Biochemist: The target is a bacterial aspartyl protease, with this sequence: MGLPKVEAEVANPFDRERRKTLRFLVDSGAVCTAIPARELQRLGIEPTGQRTFFLANGQPVKRKLGEARITFEGHSATCVVLFGKAGDSTLLGVTTLENLGLIFDPLRQKILPPPMLLAEARRLFAERP

The starting minibinder is: GKLEIEYDHISKETKAEARNFARRYIRHAKKRNRRARVKTEIRKIGRRYHVYIKTIRPKRASQ

This is the structural model for those sequences.
Amino acid sequence: MGLPKVEAEVANPFDRERRKTLRFLVDSGAVCTAIPARELQRLGIEPTGQRTFFLANGQPVKRKLGEARITFEGHSATCVVLFGKAGDSTLLGVTTLENLGLIFDPLRQKILPPPMLLAEARRLFAERP
Amino acid sequence: GKLEIEYDHISKETKAEARNFARRYIRHAKKRNRRARVKTEIRKIGRRYHVYIKTIRPKRASQ
């Protein structure tokens, strides 16, 4: 499978100096971004939940969930991530793209930058009395 | 005076999860800097709840 690969920075959302650039497979079929648990642990990212998934053969698996700050081409957001087990791919999922305000174009196999659609917290928190 | 302003956001599937994240963010921000002030806003956009965060804190003067 020739899924596109991109580099993105992963940081602890609560300690931004703990960060590392990882290489992700962009997978429009993956809802949630998956990062190897060892990488998340090294960044000090702790699990905050879990989710049950079903493999193709119907077997249930549980994966821990956490939050990681992801920066891609100047766009940053904190995203729900799965703690991947050894051997699992590092995947950039649809929810992360949406959090970053980006669109995956499946025809071109590219992430498109939608600069006019990016919502930023700065505008939402304009100072009010 | 000399303030740092930092923004963040995340989307969650439920309002409860969004509120939980906002509370955890405030707790962690204040643990790191007890003078931090955190503003949060939760908006439903489509099927998801977006948590928008603004953190205001004094710049560190190293002491």
């Amino acid at each position: 499978m020739g899924l596109p690969k991109v580099e993105a920075e992963v940081a602890n959302p609560f300690d931004r100096e703990r960060r590392k650039t990882l290489r992700f497979l962009v997978d429009s079929g993956a809802v949630c971004t998956a990062i190897p648990a060892r990488e998340l642990q090294r960044l000090g990212i702790e699990p905050t939940g879990q989710r049950t998934f079903f493999l193709a053969n119907g077997q249930p698996v549980k994966r821990k969930l956490g939050e990681a700050r992801i920066t891609f081409e100047g766009h940053s957001a904190t995203c729900v991530v799965l703690f991947g087990k050894a051997g699992d791919s590092t995947l950039l999922g649809v929810t992360t793209l949406e959090n970053l305000g980006l669109i995956f174009d499946p025809l071109r196999q590219k992430i498109l930058p939608p600069p006019m659609l990016l919502a930023e917290a700065r505008r939402l928190f304009a100072e009010r009395p | 005076g000399k303030l740092e302003i930092e923004y963040d956001h995340i989307s969650k599937e439920t309002k409860a999860e969004a509120r939980n994240f906002a509370r955890r963010y405030i707790r962690h921000a204040k643990k790191r800097n007890r003078r931090a002030r955190v503003k949060t806003e939760i908006r439903k956009i489509g099927r998801r709840y977006h948590v928008y965060i603004k953190t205001i804190r004094p710049k560190r003067a190293s002491q």

Structural biologist: Every structure and binding effect we discuss is predicted by computer, and none is measured in a laboratory.

Biochemist: The first round changes binder Ser11 to Gln. The serine, on strand 1, only grazes target Val80 and Asn99. What's the predicted effect on binding?

Structural biologist: Positive. Gln11 hydrogen-bonds to target Glu98 and Asn99, probably because its longer side chain reaches that helix. This becomes the working design.

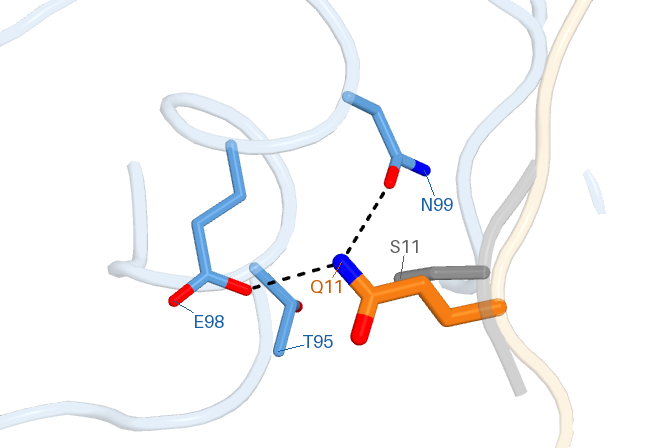
Ser11 to Gln near target Thr95, Glu98 and Asn99, with the old side chain gray, the new one orange and target residues blue. These views use one predicted model apiece and draw its polar contacts as dashes; the text counts only contacts that most of the models share.

Biochemist: Next come Glu6 to Tyr and His28 to Asp. Glu6, on strand 1, forms salt bridges with target Arg16 and Arg69, while His28, on helix 1, rests against target Phe14. Do these mutations reduce predicted binding?

Structural biologist: Yes, sharply, so both are dropped. Tyr6 lies against Arg16 without the salt bridges, and Asp28 still meets Phe14. A carboxylate may be a poor partner for that ring, but I can't separate the two effects.

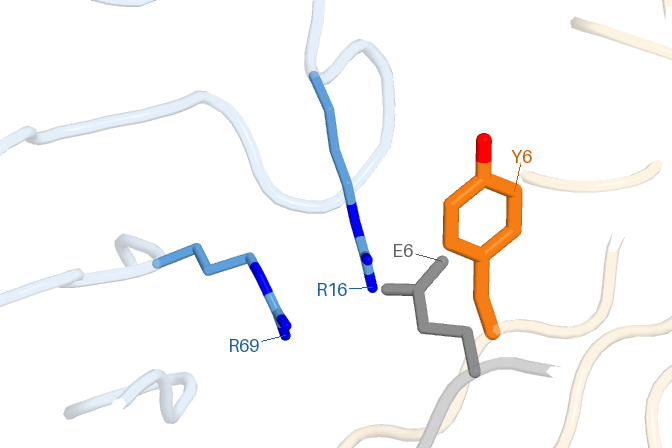
Glu6 to Tyr beside target Arg16 and Arg69.

Biochemist: Binder Tyr25, on helix 1, hydrogen-bonds to target Arg16. Give me a call on Tyr25 to Leu: keep, cut, or indifferent?

Structural biologist: Cut; predicted binding worsens. Leu25 touches target Phe14 instead, and binder Asp8 and Gln11 lose some contacts. Those wider shifts may matter more than the missing hydroxyl.

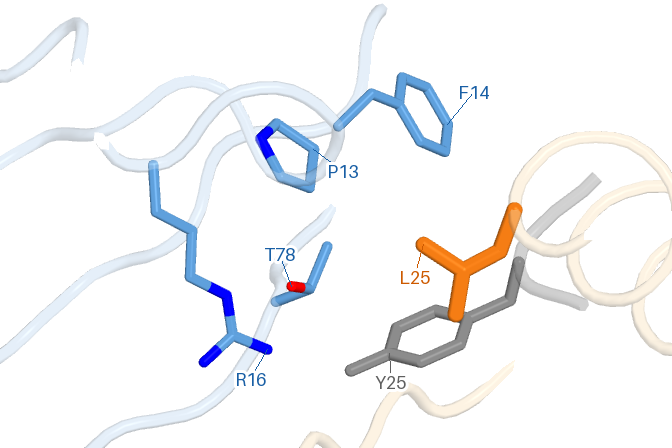
Tyr25 to Leu among target Pro13, Phe14, Arg16 and Thr78.

Biochemist: Binder Tyr7, on strand 1, lies against target Ala121, Arg122 and Phe125, and Lys54, on strand 3, also touches Phe125. How do Tyr7 to His and Lys54 to Arg change predicted affinity?

Structural biologist: They probably leave it unchanged, and neither is kept. Both positions lose steady contact with the target, and binder Tyr52 leaves Phe125, which suggests these contacts contribute little.

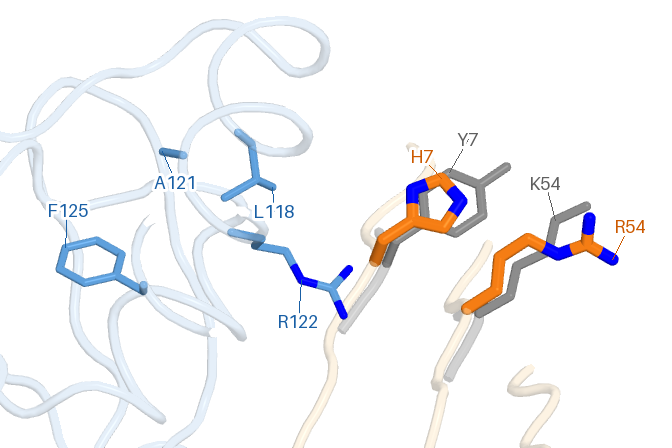
Tyr7 to His and Lys54 to Arg near target Ala121, Arg122 and Phe125.

Biochemist: Now Tyr25 to Phe, with Glu41 to Arg. Tyr25 has its bond to target Arg16, and Glu41, on strand 2, pairs with target Arg128. What's the modelled effect on binding?

Structural biologist: Neutral, so the working design stays. Phe25 contacts target Phe14, while Arg41 touches Phe125 and hydrogen-bonds to the backbone of Leu124. The new contacts may simply offset the old.

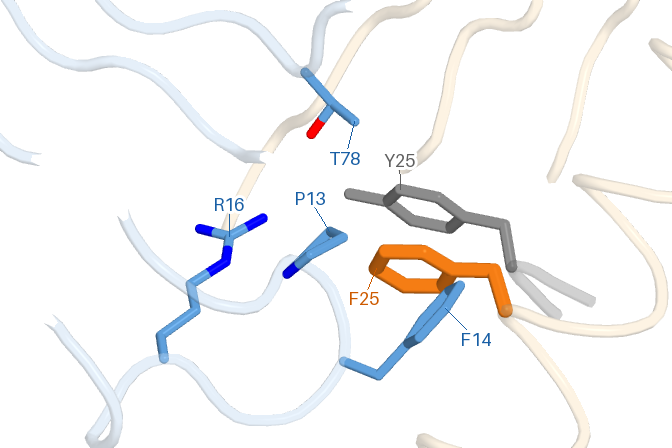
Tyr25 to Phe near target Phe14 and Arg16.

Biochemist: Binder Asp8, on strand 1, forms a salt bridge with target Arg69, touches Ala77, and hydrogen-bonds to Thr78 and its backbone. Does Asp8 to Leu reduce predicted binding?

Structural biologist: Yes, and it's discarded. Leu8 only leans on Thr78. A hydrocarbon side chain can neither pair with arginine nor accept hydrogen bonds, which likely explains the loss.

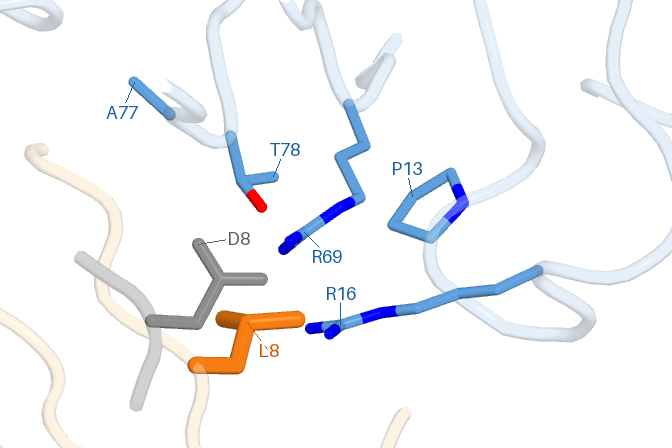
Asp8 to Leu beside target Arg69, Ala77 and Thr78.

Biochemist: Binder Lys12, on strand 1, pairs with target Glu67 and touches Val80. What's your call on Lys12 to Arg together with Tyr25 to Ser, at the residue bonded to target Arg16?

Structural biologist: Keep; predicted binding improves, and both enter the working design. Arg12 retains the lysine's contacts, Ser25 just brushes target Phe14, and binder His9 regains a backbone hydrogen bond to target Thr78. Arginine may engage Glu67 better, though neither mutation can claim the credit alone. Tyr25's hydrogen bond appears dispensable.

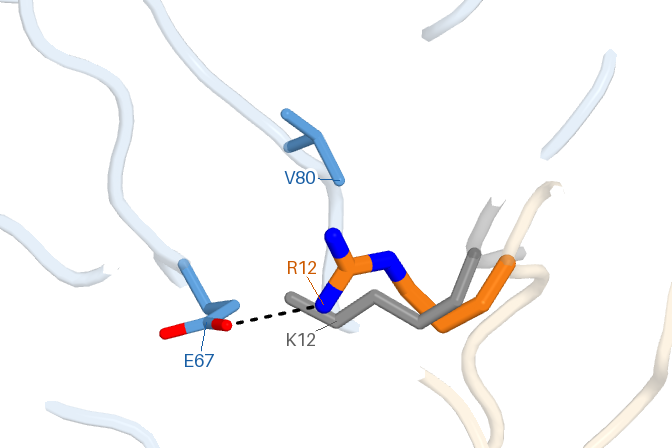
Lys12 to Arg beside target Glu67 and Val80.

Biochemist: Binder Arg60 sits in a loop, without lasting target contact. How does Arg60 to Gln change affinity?

Structural biologist: It probably stays the same, by prediction. Gln60 finds no steady partner either, and we leave it out.

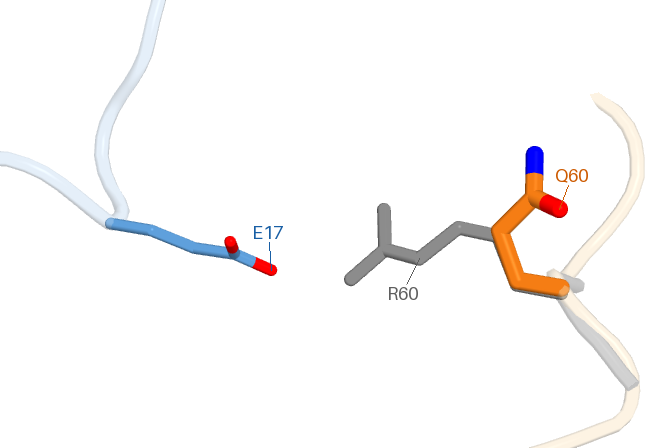
Arg60 to Gln, shown with target Glu17.

Biochemist: Then Arg12 to Glu, where the arginine pairs with target Glu67 and touches Val80. The expected effect on binding?

Structural biologist: Negative. Glu12 puts its charge close to Glu67, so attraction presumably becomes repulsion. Arg12 stays.

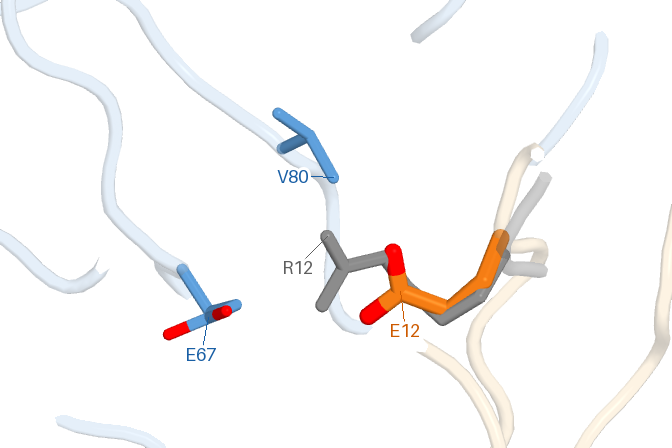
Arg12 to Glu beside target Glu67 and Val80.

Biochemist: Binder Ile10, on strand 1, sits against target Glu67 and Thr78. Tyr52, on strand 3, hydrogen-bonds to target Glu120 and touches Ala121, Leu124 and Phe125. Do Ile10 to Val and Tyr52 to Arg reduce predicted binding?

Structural biologist: Yes, severely, and both are dropped. The binder can't be placed reliably, so I can't describe new contacts. Valine may underfill its site, or arginine may suit that largely nonpolar patch poorly.

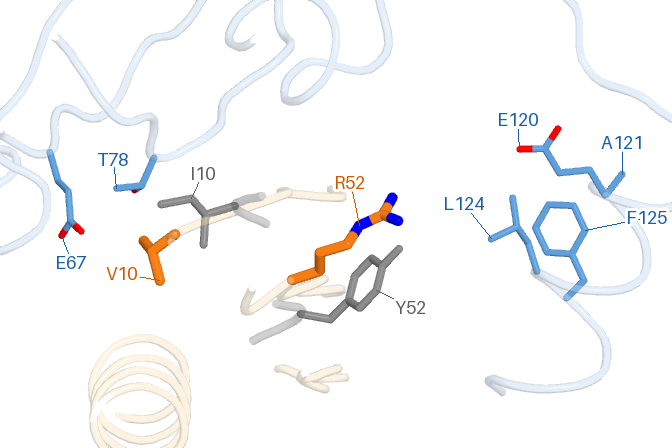
Ile10 to Val and Tyr52 to Arg with target Glu67, Thr78, Glu120, Leu124 and Phe125.

Biochemist: Binder Glu6 now lies against target Arg16 and forms a salt bridge with it, while Arg60 has no regular partner. Keep, cut, or indifferent on Glu6 to Gln with Arg60 to Tyr?

Structural biologist: Indifferent; computed binding is flat, and neither goes forward. Gln6 still touches Arg16, and Tyr60 makes no lasting contact. The charge at position 6 seems unnecessary.

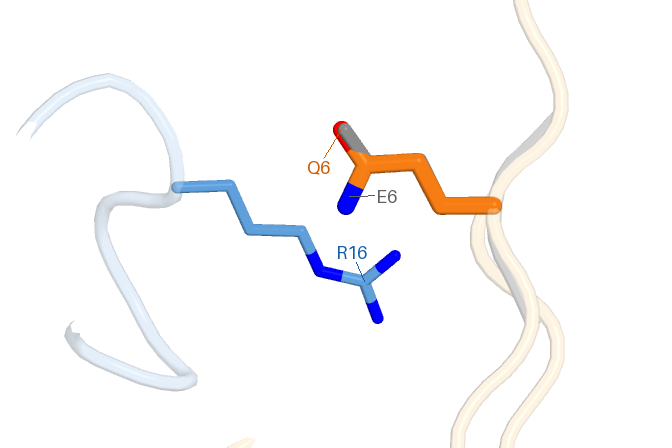
Glu6 to Gln beside target Arg16.

Biochemist: Binder Arg43, on strand 2, only skims target Leu124. How does Arg43 to Val change predicted affinity?

Structural biologist: It probably lowers it greatly, so Arg43 stays. The complex no longer has a trustworthy arrangement, and so faint an original contact doesn't explain why.

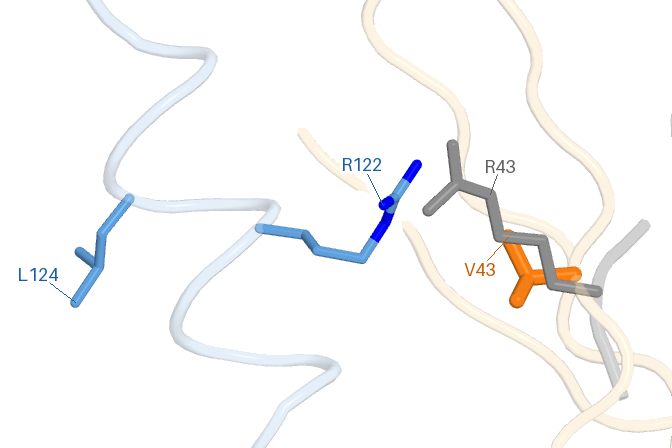
Arg43 to Val near target Arg122 and Leu124.

Biochemist: Now His9 to Met and Arg24 to Asn. His9, on strand 1, bonds backbone to backbone with target Thr78 and touches Leu117. Arg24, on helix 1, touches target Thr48 and pairs with Glu67. What's the predicted effect on binding?

Structural biologist: Strongly negative, and neither is kept. The binder's position becomes uncertain. Asparagine can't form Arg24's salt bridge, a plausible cause, but Met9 could also be responsible.

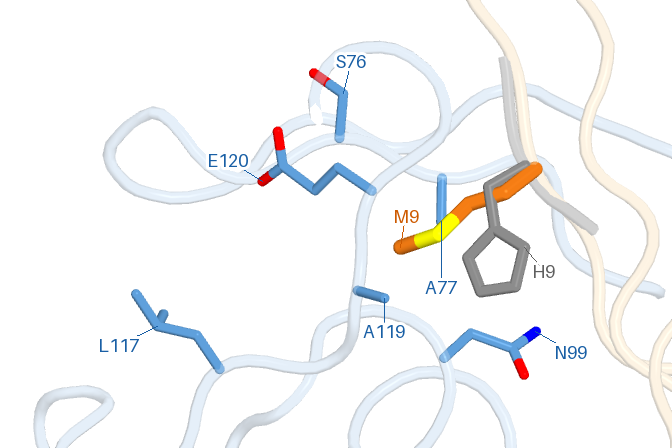
His9 to Met near target Ala77, Asn99 and Leu117.

Biochemist: Neither binder Ile56, on strand 3, nor Arg60 consistently touches the target. Do Ile56 to Ser and Arg60 to Glu reduce binding?

Structural biologist: No, predicted binding holds, likely because neither replacement engages the target. The working design is unchanged.

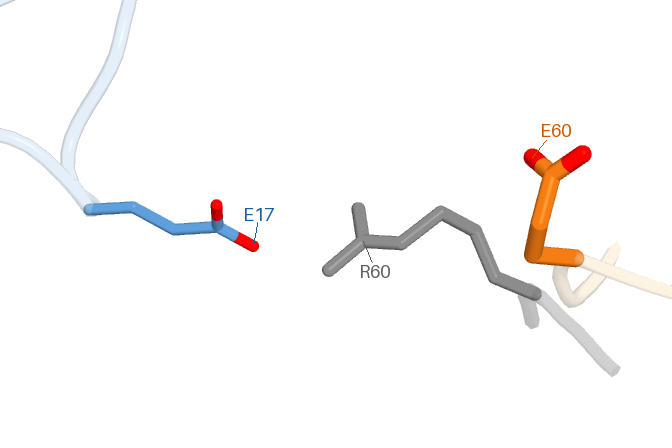
Arg60 to Glu, shown with target Glu17.

Biochemist: Binder Phe21, on helix 1, nestles against target Phe14, Glu67 and Thr78. Your call on Phe21 to Tyr?

Structural biologist: Keep; modelled binding improves, and Tyr21 joins the working design. It touches the same residues, so the contacts don't explain the gain. Its hydroxyl may suit these partly polar surroundings.

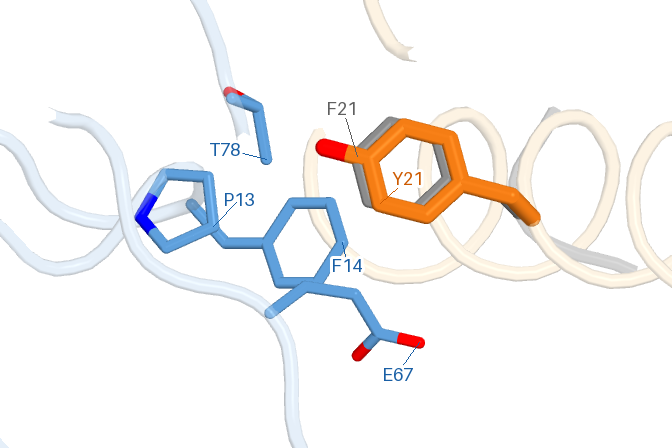
Phe21 to Tyr among target Phe14, Glu67 and Thr78.

Biochemist: Binder Glu41 now touches target Phe125, and Tyr52 touches Ala121, Leu124 and Phe125. How do Glu41 to Ile and Tyr52 to Trp change predicted affinity?

Structural biologist: They probably lower it, so both are dropped. Each new residue contacts Leu124 and Phe125, but position 52 loses Ala121. Tryptophan may fit awkwardly, though Ile41 could share the blame.

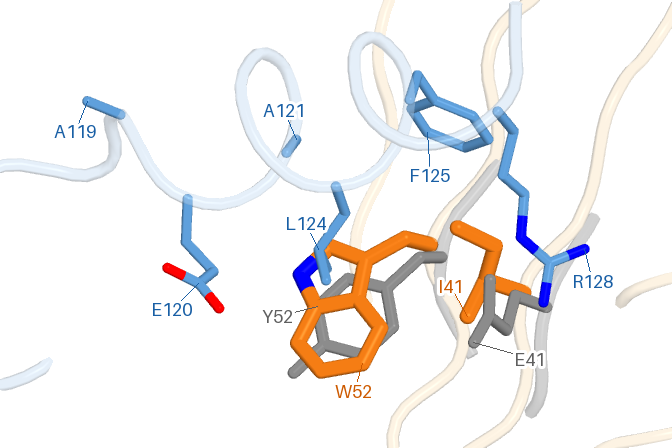
Glu41 to Ile and Tyr52 to Trp near target Ala121, Leu124 and Phe125.

Biochemist: What about Ile10 to Tyr, at the residue resting on target Glu67 and Thr78? What's the expected effect on binding?

Structural biologist: Strongly negative; Ile10 stays. Tyr10 keeps those contacts and adds target Cys79 and Val80, but binder Arg24 leaves target Thr48, and binder Arg48 loses its salt bridge to target Glu98. The bulky ring may shift how the binder sits.

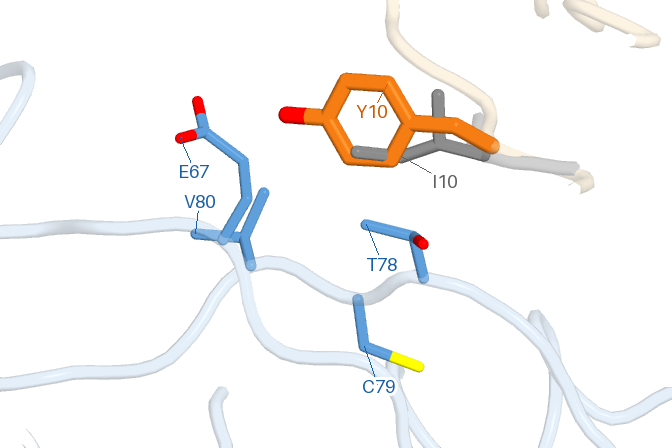
Ile10 to Tyr beside target Glu67, Thr78, Cys79 and Val80.

Biochemist: Binder Glu6 rests against target Arg16, and Arg32, on helix 1, now only grazes target Phe14, Asp15 and Arg16. Do Glu6 to Leu and Arg32 to Lys reduce predicted binding?

Structural biologist: No, they increase it, and both are kept. Leu6 hardly meets Arg16, while Lys32 forms a salt bridge with Asp15. That pairing may help, but the mutations arrive together.

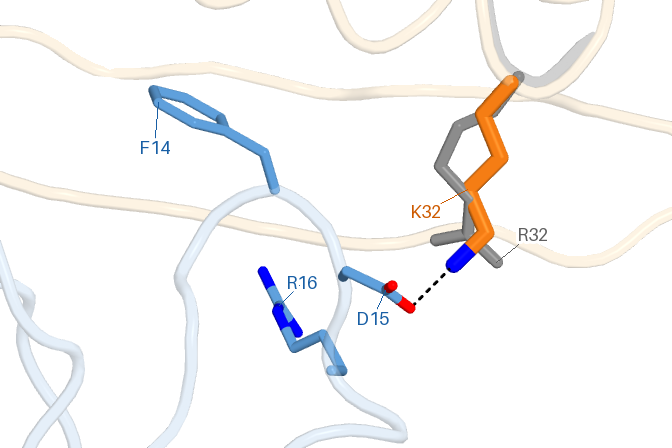
Arg32 to Lys beside target Phe14, Asp15 and Arg16.

Biochemist: Which design comes out best overall?

Structural biologist: This last one, carrying Leu6, Gln11, Arg12, Tyr21, Ser25 and Lys32. It is predicted to bind far better than the start, with a confidently modelled interface.

Its sequence is: GKLEILYDHIQRETKAEARNYARRSIRHAKKKNRRARVKTEIRKIGRRYHVYIKTIRPKRASQ

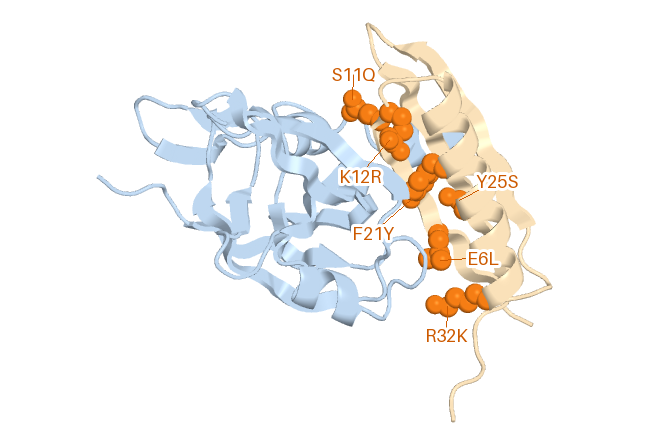
The final complex, with the target pale blue, the binder pale orange and side chains that differ from the start as orange spheres.

Biochemist: So what does this target want from a binder?

Structural biologist: The predictions favor a first strand lying along target Thr78, held by the backbone of binder His9. They favor aspartate at binder position 8, for target Arg69 and Thr78, and isoleucine at 10. Glutamine beats serine at 11, although its hydrogen bonds don't persist in the final model.

On helix 1, tyrosine is preferred at 21, against target Phe14, Glu67 and Thr78, with His28 also touching Phe14. Positive side chains meet the target's acidic residues: binder Arg12 and Arg24 at Glu67, Lys32 at Asp15, and Arg48 at Glu98. Position 60 tolerates varied side chains, and position 6 needs no charge.

The predictions argue against leucine at 8 or 25, tyrosine at 10, glutamate at 12 and valine at 43. Replacing His9, Arg24, His28 or Tyr52 also calls for caution, though the evidence there comes only from paired mutations.